# Shaping a nanobody against a 16S rRNA methyltransferase

The target, 16S rRNA (uracil(1498)-N(3))-methyltransferase from Eubacteriales: MLTDNEFQHIMSIQKNFIDCNIKFYKIGDNISYDLISISNSNKKFKLDVDRRTRSIALNKIKIQNRLDIPLIRVDINSPPHINLDGTKTSRNNIHIYKEGYDLKWAMNLEGFHSIYFKNTNIFNNLFIDFCKYCNIDISKLNNFQGVI

The starting binder, a 125-residue nanobody: QVQLVETGGGLVQTGGSLRLSCKASGRTIRIHEMGWFRQAPGKERDFVAKITWRNGETTYADSVKGRFTISRDNASNMVYLLMNNLKPEDTAVYYCAAVTPFDVPLSPDEIFPYWGQGTQVTVSS

A model of the two together, with the target as the first chain:
């Protein structure tokens, strides 16, 4: 279980792909990428991308950065989340770790976070924005070409 | 942990000017937004101005528009409040506040989780 201070620190450290030859995604697939932070005792992370959907036209996307526990998740074209205080998000929302709440708290992407996430229905834009938001370095990826 | 320290408060005459500064410090911080609030004796804390870190977009309370200017220096993690044409009703303790991209509000009233200790501004007639 992370304290809020530990979480803030973890989000500030740079994370690198272990294998810079990543596989490209198709709608309907899911994959996890292995990440590492050399500057923080080789701490290991995951980047999960889940594009499984009942309909390709829905363009449902889930992208998540985690340790053994989730840290940040963005859901696109997904069911709204209901928070502990009864508030309900839009279908494009971001879940952020909070001490004592895990990933149970979510906010609309259209508000506070809109400056970090642009054109989220385009997978490549979401992937790039999410990595930047989570301090994941994509500059060394080989064969990375945007996929829809 | 974000720590905020205000400086620049003091005594100034009506019509005068004053510049407040606030330094954000801490271990490898990212800032989403910083702002200024003020509290006169016996009153609730009031919003004054805020600035969004990434794009520089500013918001002001109606009572200070045209007189106060908020600005930032990203490199030093500093926010400033330039207060012109000061009036006795501007007398208050001024607080710096901040929020990171990763903060989660726990209540409707807790938009800014990090606060400085405040600096006194007194405007004499």
């Amino acid at each position: 279980m992370l304290t809020d201070n530990e979480f803030q620190h973890i989000m500030s450290i740079q994370k690198n792909f272990i294998d810079c030859n990543i596989k490209f995604y198709k709608i309907g697939d899911n994959i996890s990428y292995d990440l590492i932070s050399i500057s923080n005792s080789n701490k290991k992370f995951k980047l999960d991308v889940d594009r499984r959907t009942r309909s390709i036209a829905l363009n449902k996307i889930k992208i998540q950065n985690r340790l053994d526990i989730p840290l940040i998740r963005v859901d696109i074209n997904s069911p709204p989340h209901i928070n502990l205080d009864g508030t309900k998000t839009s279908r494009n929302n971001i879940h952020i770790y909070k001490e004592g709440y895990d990933l149970k708290w979510a906010m609309n992407l259209e508000g506070f976070h809109s400056i970090y996430f642009k054109n989220t229905n385009i997978f490549n834009n979401l992937f790039i924005d999410f990595c930047k938001y989570c301090n994941i370095d994509i500059s060394k990826l080989n064969n990375f070409q945007g996929v829809i | 942990q974000v720590q905020l320290v205000e400086t620049g408060g003091g005594l100034v005459q009506t019509g005068g000017s004053l510049r407040l500064s606030c330094k954000a410090s801490g271990r490898t911080i990212r800032i989403h937004e910083m702002g200024w609030f003020r509290q006169a004796p016996g009153k609730e804390r009031d919003f004054v101005a805020k600035i969004t870190w990434r794009n520089g977009e500013t918001t002001y309370a109606d009572s200070v528009k045209g007189r106060f200017t908020i600005s930032r220096d990203n490199a030093s993690n500093m926010v400033y409040l330039l207060m012109n044409n000061l009036k006795p009703e501007d007398t208050a303790v001024y607080y710096c506040a901040a929020v990171t991209p990763f903060d989660v509000p726990l209540s409707p009233d807790e938009i800014f989780p990090y606060w400085g200790q405040g600096t006194q501004v007194t405007v004499s007639s």

The site combined a target helix bearing Q8, H9 and S12, strands bearing I96, W105 and M107, and a largely nonpolar patch of F112, I115, Y116 and Y133. Residues are numbered sequentially along each chain, without an antibody numbering scheme, and every mutation was made in the binder. All structures and outcomes here came from computation, and none was measured experimentally.

## The Q8 helix and its surroundings

The first candidate combined R27→F + F102→N + Y114→F. In CDR1, R27 had rested on target H9. In CDR3, F102 had nestled against target F7, M11 and Y133, while Y114 grazed target Q8. Our calculations indicated that the combination strongly disfavored complex formation, and it was discarded. No reliable binding mode emerged. Loss of the F102 ring from its nonpolar surroundings was a plausible cause, although it was not tested alone.

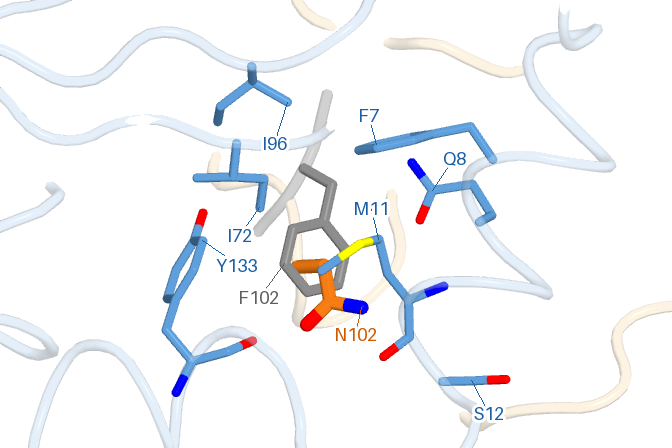
F102→N is shown near target F7, M11 and Y133, with the old side chain gray, the new one orange and target residues blue. Throughout, dashed lines are the polar contacts of just the one model drawn; a bond that most other predictions lack is treated as absent in the text.

In R27→L + V104→Y, the arginine on target H9 was replaced along with a CDR3 valine that touched target I96, K98 and W105. Predicted affinity moved downward, so the starting design remained the parent sequence. L27 found no lasting partner, and Y104 met target W105 and M107 but not I96. Tyrosine may have been too bulky there, though either mutation could have been responsible.

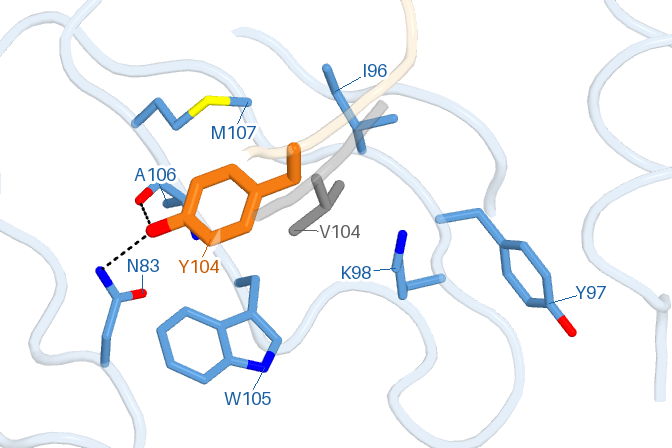
V104→Y is shown with target I96, K98, W105 and M107.

D103→S removed a CDR3 carboxylate that was hydrogen-bonded to target Q8. In terms of predicted binding, this candidate was superior to the parent sequence and replaced it. Serine only brushed target Q8, I96 and M107, but the backbone of binder F102 gained a hydrogen bond to Q8. A small, uncharged residue may have let the loop settle more comfortably against the helix.

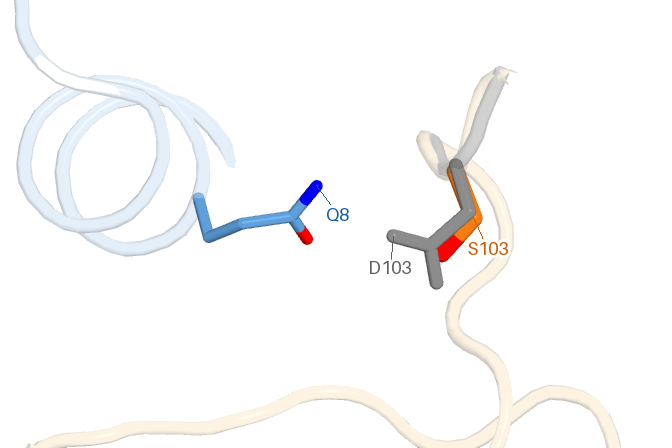
D103→S is shown beside target Q8.

T28→N altered a CDR1 residue lying against target S12. Our calculations indicated that it was roughly neutral toward complex formation, and it was not kept. Asparagine made only glancing contact with target S12 and I13, apparently an even trade between polar side chains.

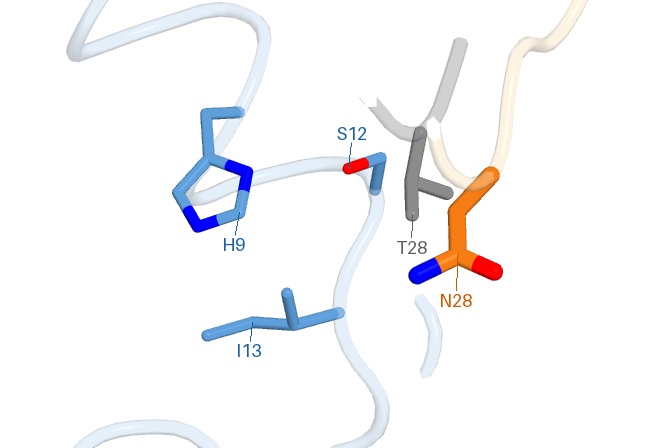
T28→N is shown with target H9, S12 and I13.

Next came R54→L + F102→E + L106→Y. R54 in CDR2 had contacted target I115 and Y116, F102 had occupied its site at target F7, M11 and Y133, and L106 in CDR3 had touched target K98, Y101 and W105. Computed affinity fell sharply, and the parent sequence stood. The binder could not be placed with confidence. Burying a charge at position 102 was a likely penalty, but its effect could not be separated from the others.

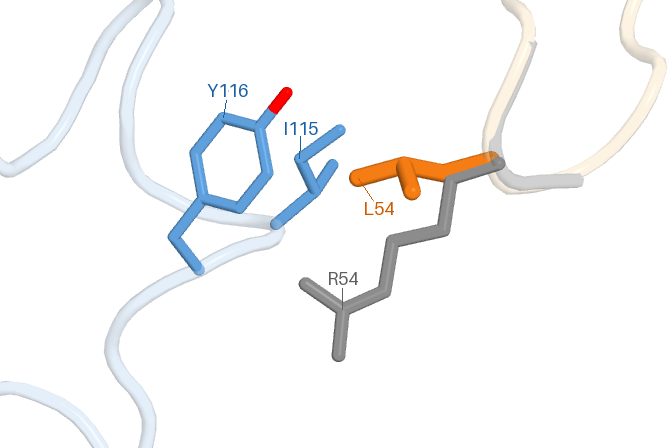
R54→L is shown near target I115 and Y116, with the variant laid onto the earlier design's pose.

T100→H enlarged a CDR3 residue that both touched and hydrogen-bonded to target Q8. The candidate was predicted to be an inferior binder and was set aside. Histidine preserved both interactions, but the backbone bond from binder F102 to target Q8 disappeared. The larger ring probably disturbed the local fit.

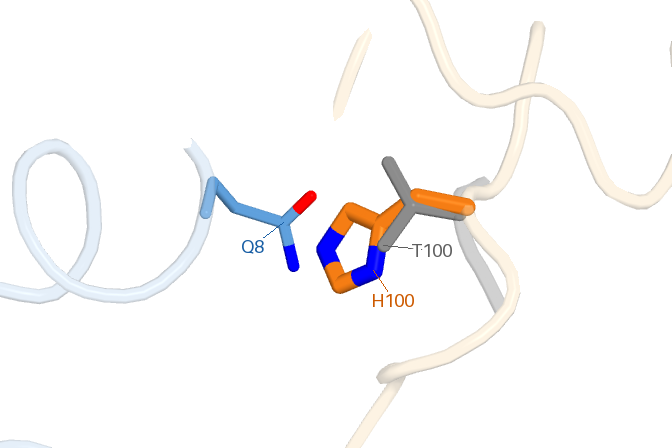
T100→H is shown beside target Q8.

## The F112 patch and the flanks of the site

V99→I + V104→L enlarged two CDR3 valines. The first had scarcely reached target F112, and the second had lain on target I96, K98 and W105. Our calculations indicated that the pair favored complex formation, and both were carried forward. I99 now pressed against target F112, while L104 covered target I96, W105 and M107. The added carbon probably filled nonpolar space better, though neither mutation could be credited alone.

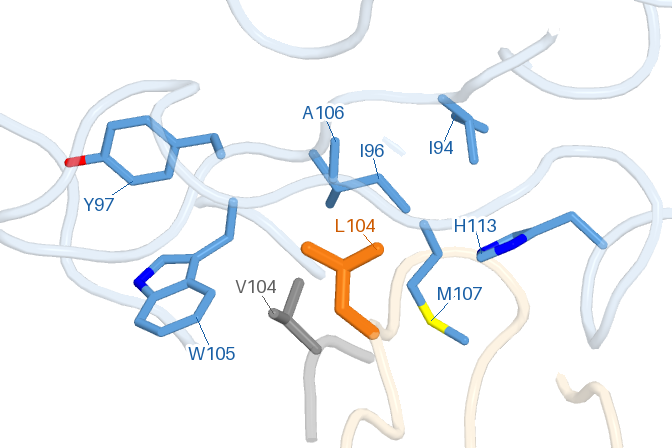
V104→L is shown with target I96, W105 and M107.

R27→Y put an aromatic ring in place of the arginine on target H9. Modelled affinity hardly moved, and arginine stayed. Tyrosine reached target N5 as well as H9, but binder Q1 lost its packing against N5, so the gain and loss may have cancelled.

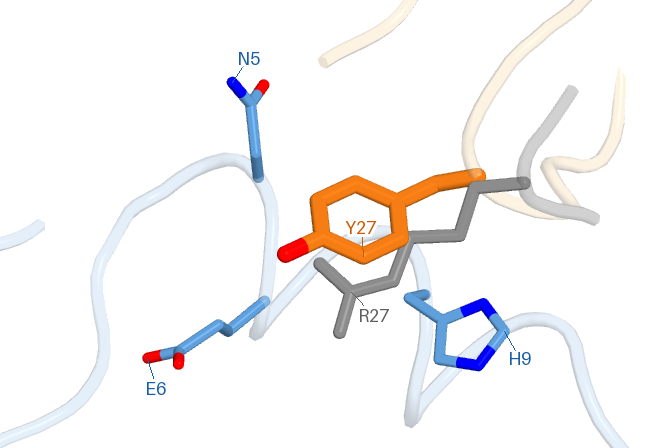
R27→Y is shown with target N5, E6 and H9.

H32→L + I99→V changed two residues in contact with target F112. H32, in CDR1, had also touched target Y116 and formed a hydrogen bond with it. Predicted binding was far inferior to that of the parent sequence, which was retained. No dependable complex was obtained. Because earlier designs had tolerated valine at 99, suspicion fell mainly on leucine at 32, whose side chain cannot form hydrogen bonds.

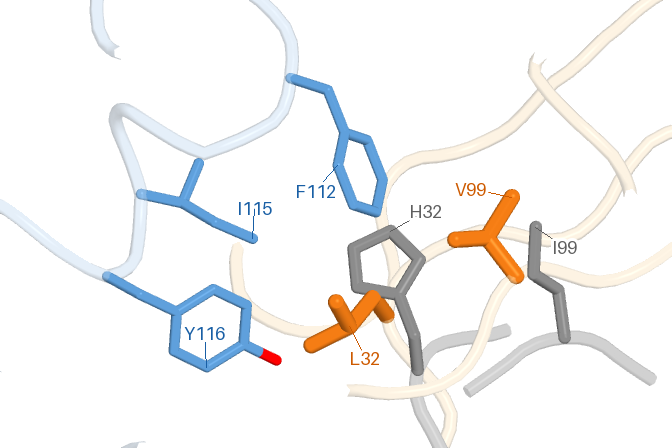
H32→L + I99→V is shown with target F112, I115 and Y116.

I111→Y changed a CDR3 residue that had no persistent contact with the target. Our calculations indicated that it favored complex formation, and it entered the parent sequence. Tyrosine reached target F112, suggesting that the longer aromatic side chain bridged a gap that isoleucine could not.

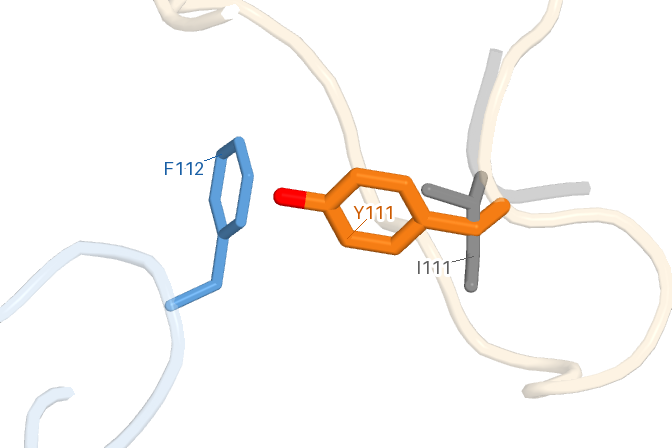
I111→Y is shown beside target F112.

R54→V + Y114→L replaced an arginine lying on target I115 and Y116 and a tyrosine that skimmed target N5 and Q8. Expected affinity stayed about level, and neither mutation was adopted. V54 kept only the I115 contact, and L114 had no stable partner. Neither original side chain appeared essential.

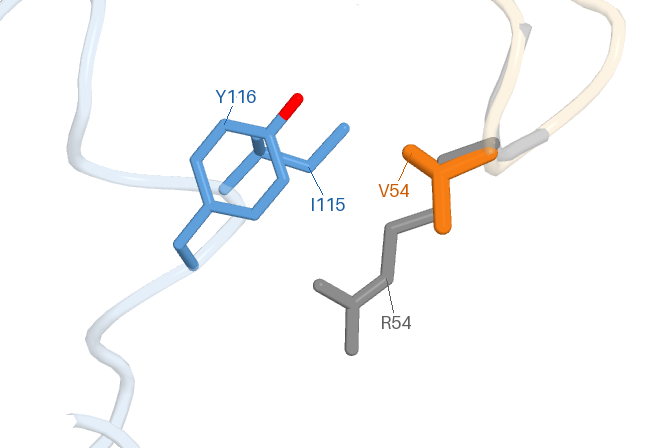
R54→V is shown with target I115 and Y116.

## The strand surface around W105

L104→D introduced a charge where leucine had covered target I96, W105, A106 and M107. In modelled binding, the candidate was far inferior to the parent sequence and was rejected. Aspartate formed a salt bridge with target K98 and a hydrogen bond with W105, yet of the original packing only that against M107 survived. The new polar bonds probably could not repay the lost packing and the cost of stripping water from a carboxylate.

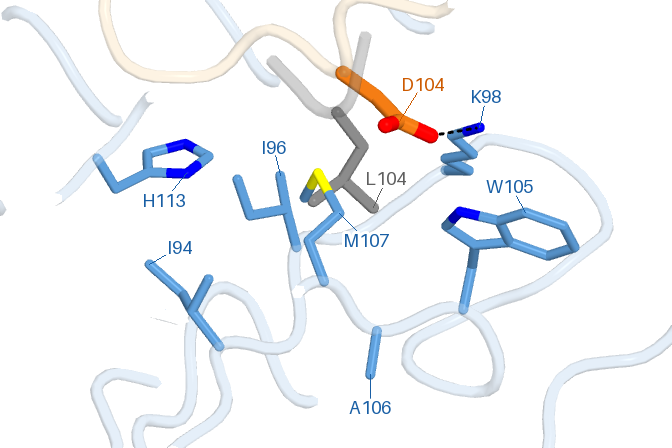
L104→D is shown with target I96, K98, W105 and M107.

L104→T + L106→I changed the same leucine and a nearby one that rested on target W105 and M107. Our calculations indicated that the pair disfavored complex formation, so both leucines stayed. T104 held only target I96 and W105, while I106 lay against target K98, Y101 and W105. Both positions had lost target M107, which may have explained the decline.

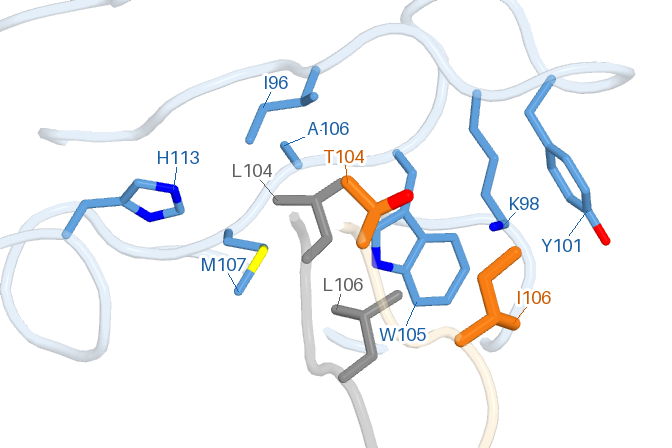
L104→T + L106→I is shown with target I96, K98, Y101, W105 and M107.

## Around I115 and Y116, and along the rim

N55→D added a negative charge at a CDR2 position with no regular target partner. Predicted affinity was essentially unmoved, and asparagine was retained. Aspartate likewise made no steady contact, which probably explained the indifference, although binder R54 regained a hydrogen bond to the backbone of target I115.

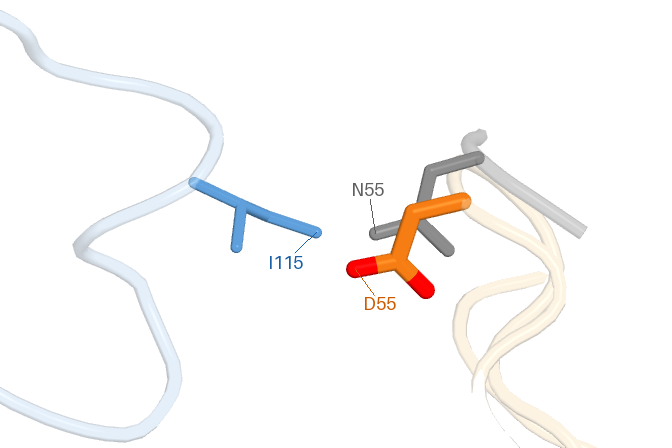
N55→D is shown near target I115.

P101→E replaced a CDR3 proline that sat against target Y116 and hydrogen-bonded through its backbone to target Y133. The candidate was computed to bind far less well than the parent sequence and was dropped. Its position on the target was uncertain. Proline had presumably both shaped the loop and supplied a nonpolar surface, roles ill suited to flexible, charged glutamate.

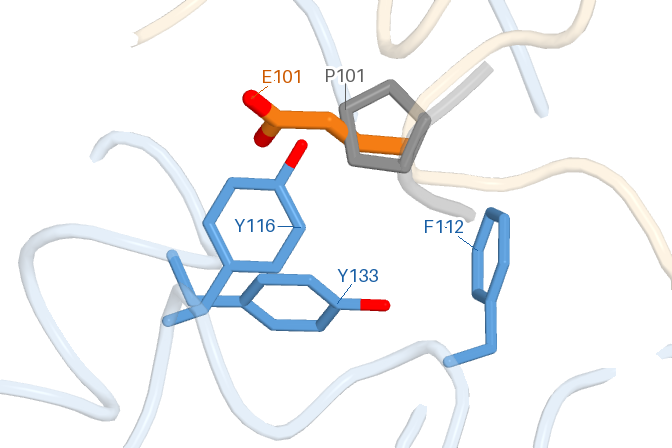
P101→E is shown near target F112, Y116 and Y133, with the variant laid onto the earlier design's pose.

T28→N + R30→S + R54→L spanned CDR1 and CDR2. T28 had touched target S12, R30 had hydrogen-bonded to target N135 and the Y133 backbone, and R54 had lain on target I115 and Y116. Our calculations indicated that the set favored complex formation, and all three were adopted. N28 contacted target H9, S12 and I13, and both its backbone and S30 hydrogen-bonded to S12. Binder L54 and N55 met target I115. Since T28→N alone had been neutral in an earlier parent sequence, the shorter residue at 30 may have helped CDR1 approach the helix, but the individual contributions remained unresolved.

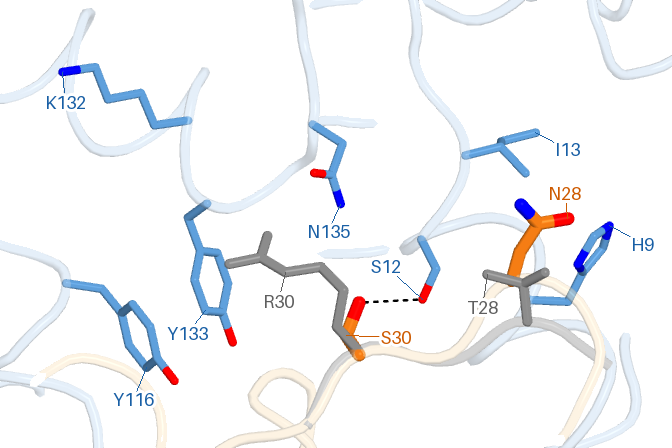
T28→N + R30→S is shown with target H9, S12, I13, Y133 and N135.

L106→F enlarged the leucine on target W105 and M107. Computed affinity showed little movement, and the parent sequence was unchanged. Phenylalanine kept both contacts and added target A106, suggesting that leucine already covered this surface adequately.

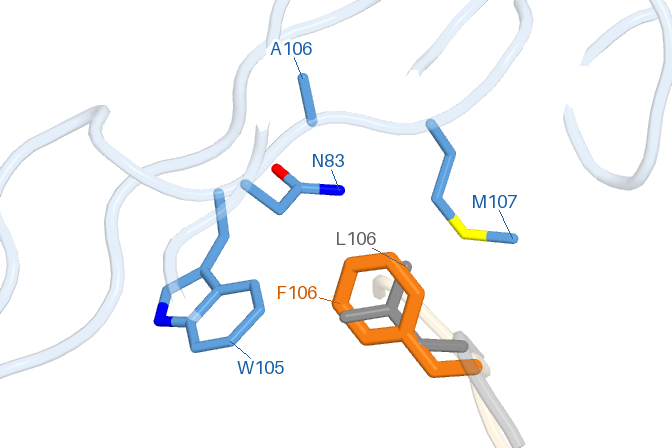
L106→F is shown with target W105, A106 and M107.

H32→N shortened the residue that lay against target F112 and Y116 and hydrogen-bonded to the latter. Predicted binding was far inferior to that of the parent sequence, so histidine remained. Asparagine preserved the hydrogen bond and the F112 contact but lost the packing against Y116. Binder N55 and S103 also lost their packing against target I115 and F112, respectively. A hydrogen bond was apparently insufficient without the ring.

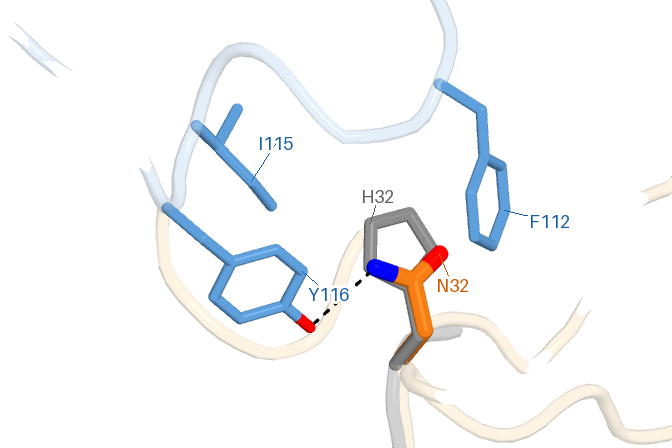
H32→N is shown with target F112, I115 and Y116.

## The assembled interface

The best design carried T28→N + R30→S + R54→L + V99→I + D103→S + V104→L + I111→Y. It was predicted to bind far better than the starting nanobody, and its interface was modelled with confidence.

Its sequence was: QVQLVETGGGLVQTGGSLRLSCKASGRNISIHEMGWFRQAPGKERDFVAKITWLNGETTYADSVKGRFTISRDNASNMVYLLMNNLKPEDTAVYYCAAITPFSLPLSPDEYFPYWGQGTQVTVSS

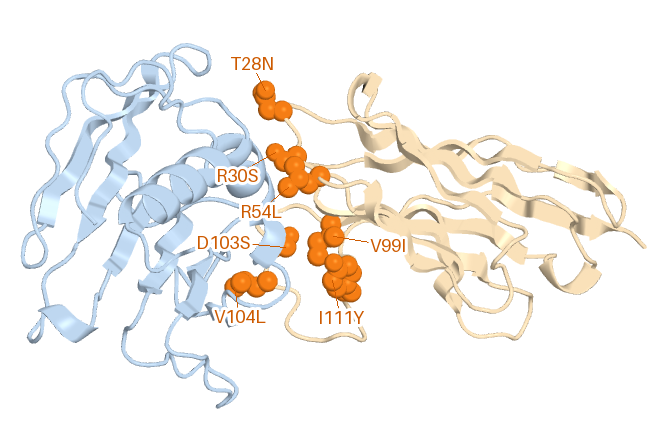
The final complex is shown with the target pale blue, the binder pale orange and side chains that differ from the start as orange spheres.

The predictions favored a largely nonpolar CDR3. Binder F102 lay against target F7, M11, I72 and Y133, and P101 against target Y116. Leucine at 104 covered the strands around target W105, helped by leucine or phenylalanine at 106. Binder I99, P105 and Y111 gathered around target F112, while compact, uncharged T100 and S103 suited the stretch of loop passing target Q8.

In CDR1, the predictions favored histidine at 32, which offered target Y116 both a ring and a hydrogen bond. Small polar residues at 28 and 30, facing target S12, were favored as a set with CDR2 leucine 54 on target I115. Binder positions 27, 55 and 114 each tolerated a substitution without benefit.

The predictions argued against acidic residues at binder positions 101, 103 and 104, and against losing the histidine ring at 32. Polar replacements for F102, and tyrosine or threonine at 104, also appeared in disfavored candidates, though only alongside other mutations. Overall, they favored well-fitted nonpolar contact over new polar bonds gained at its expense.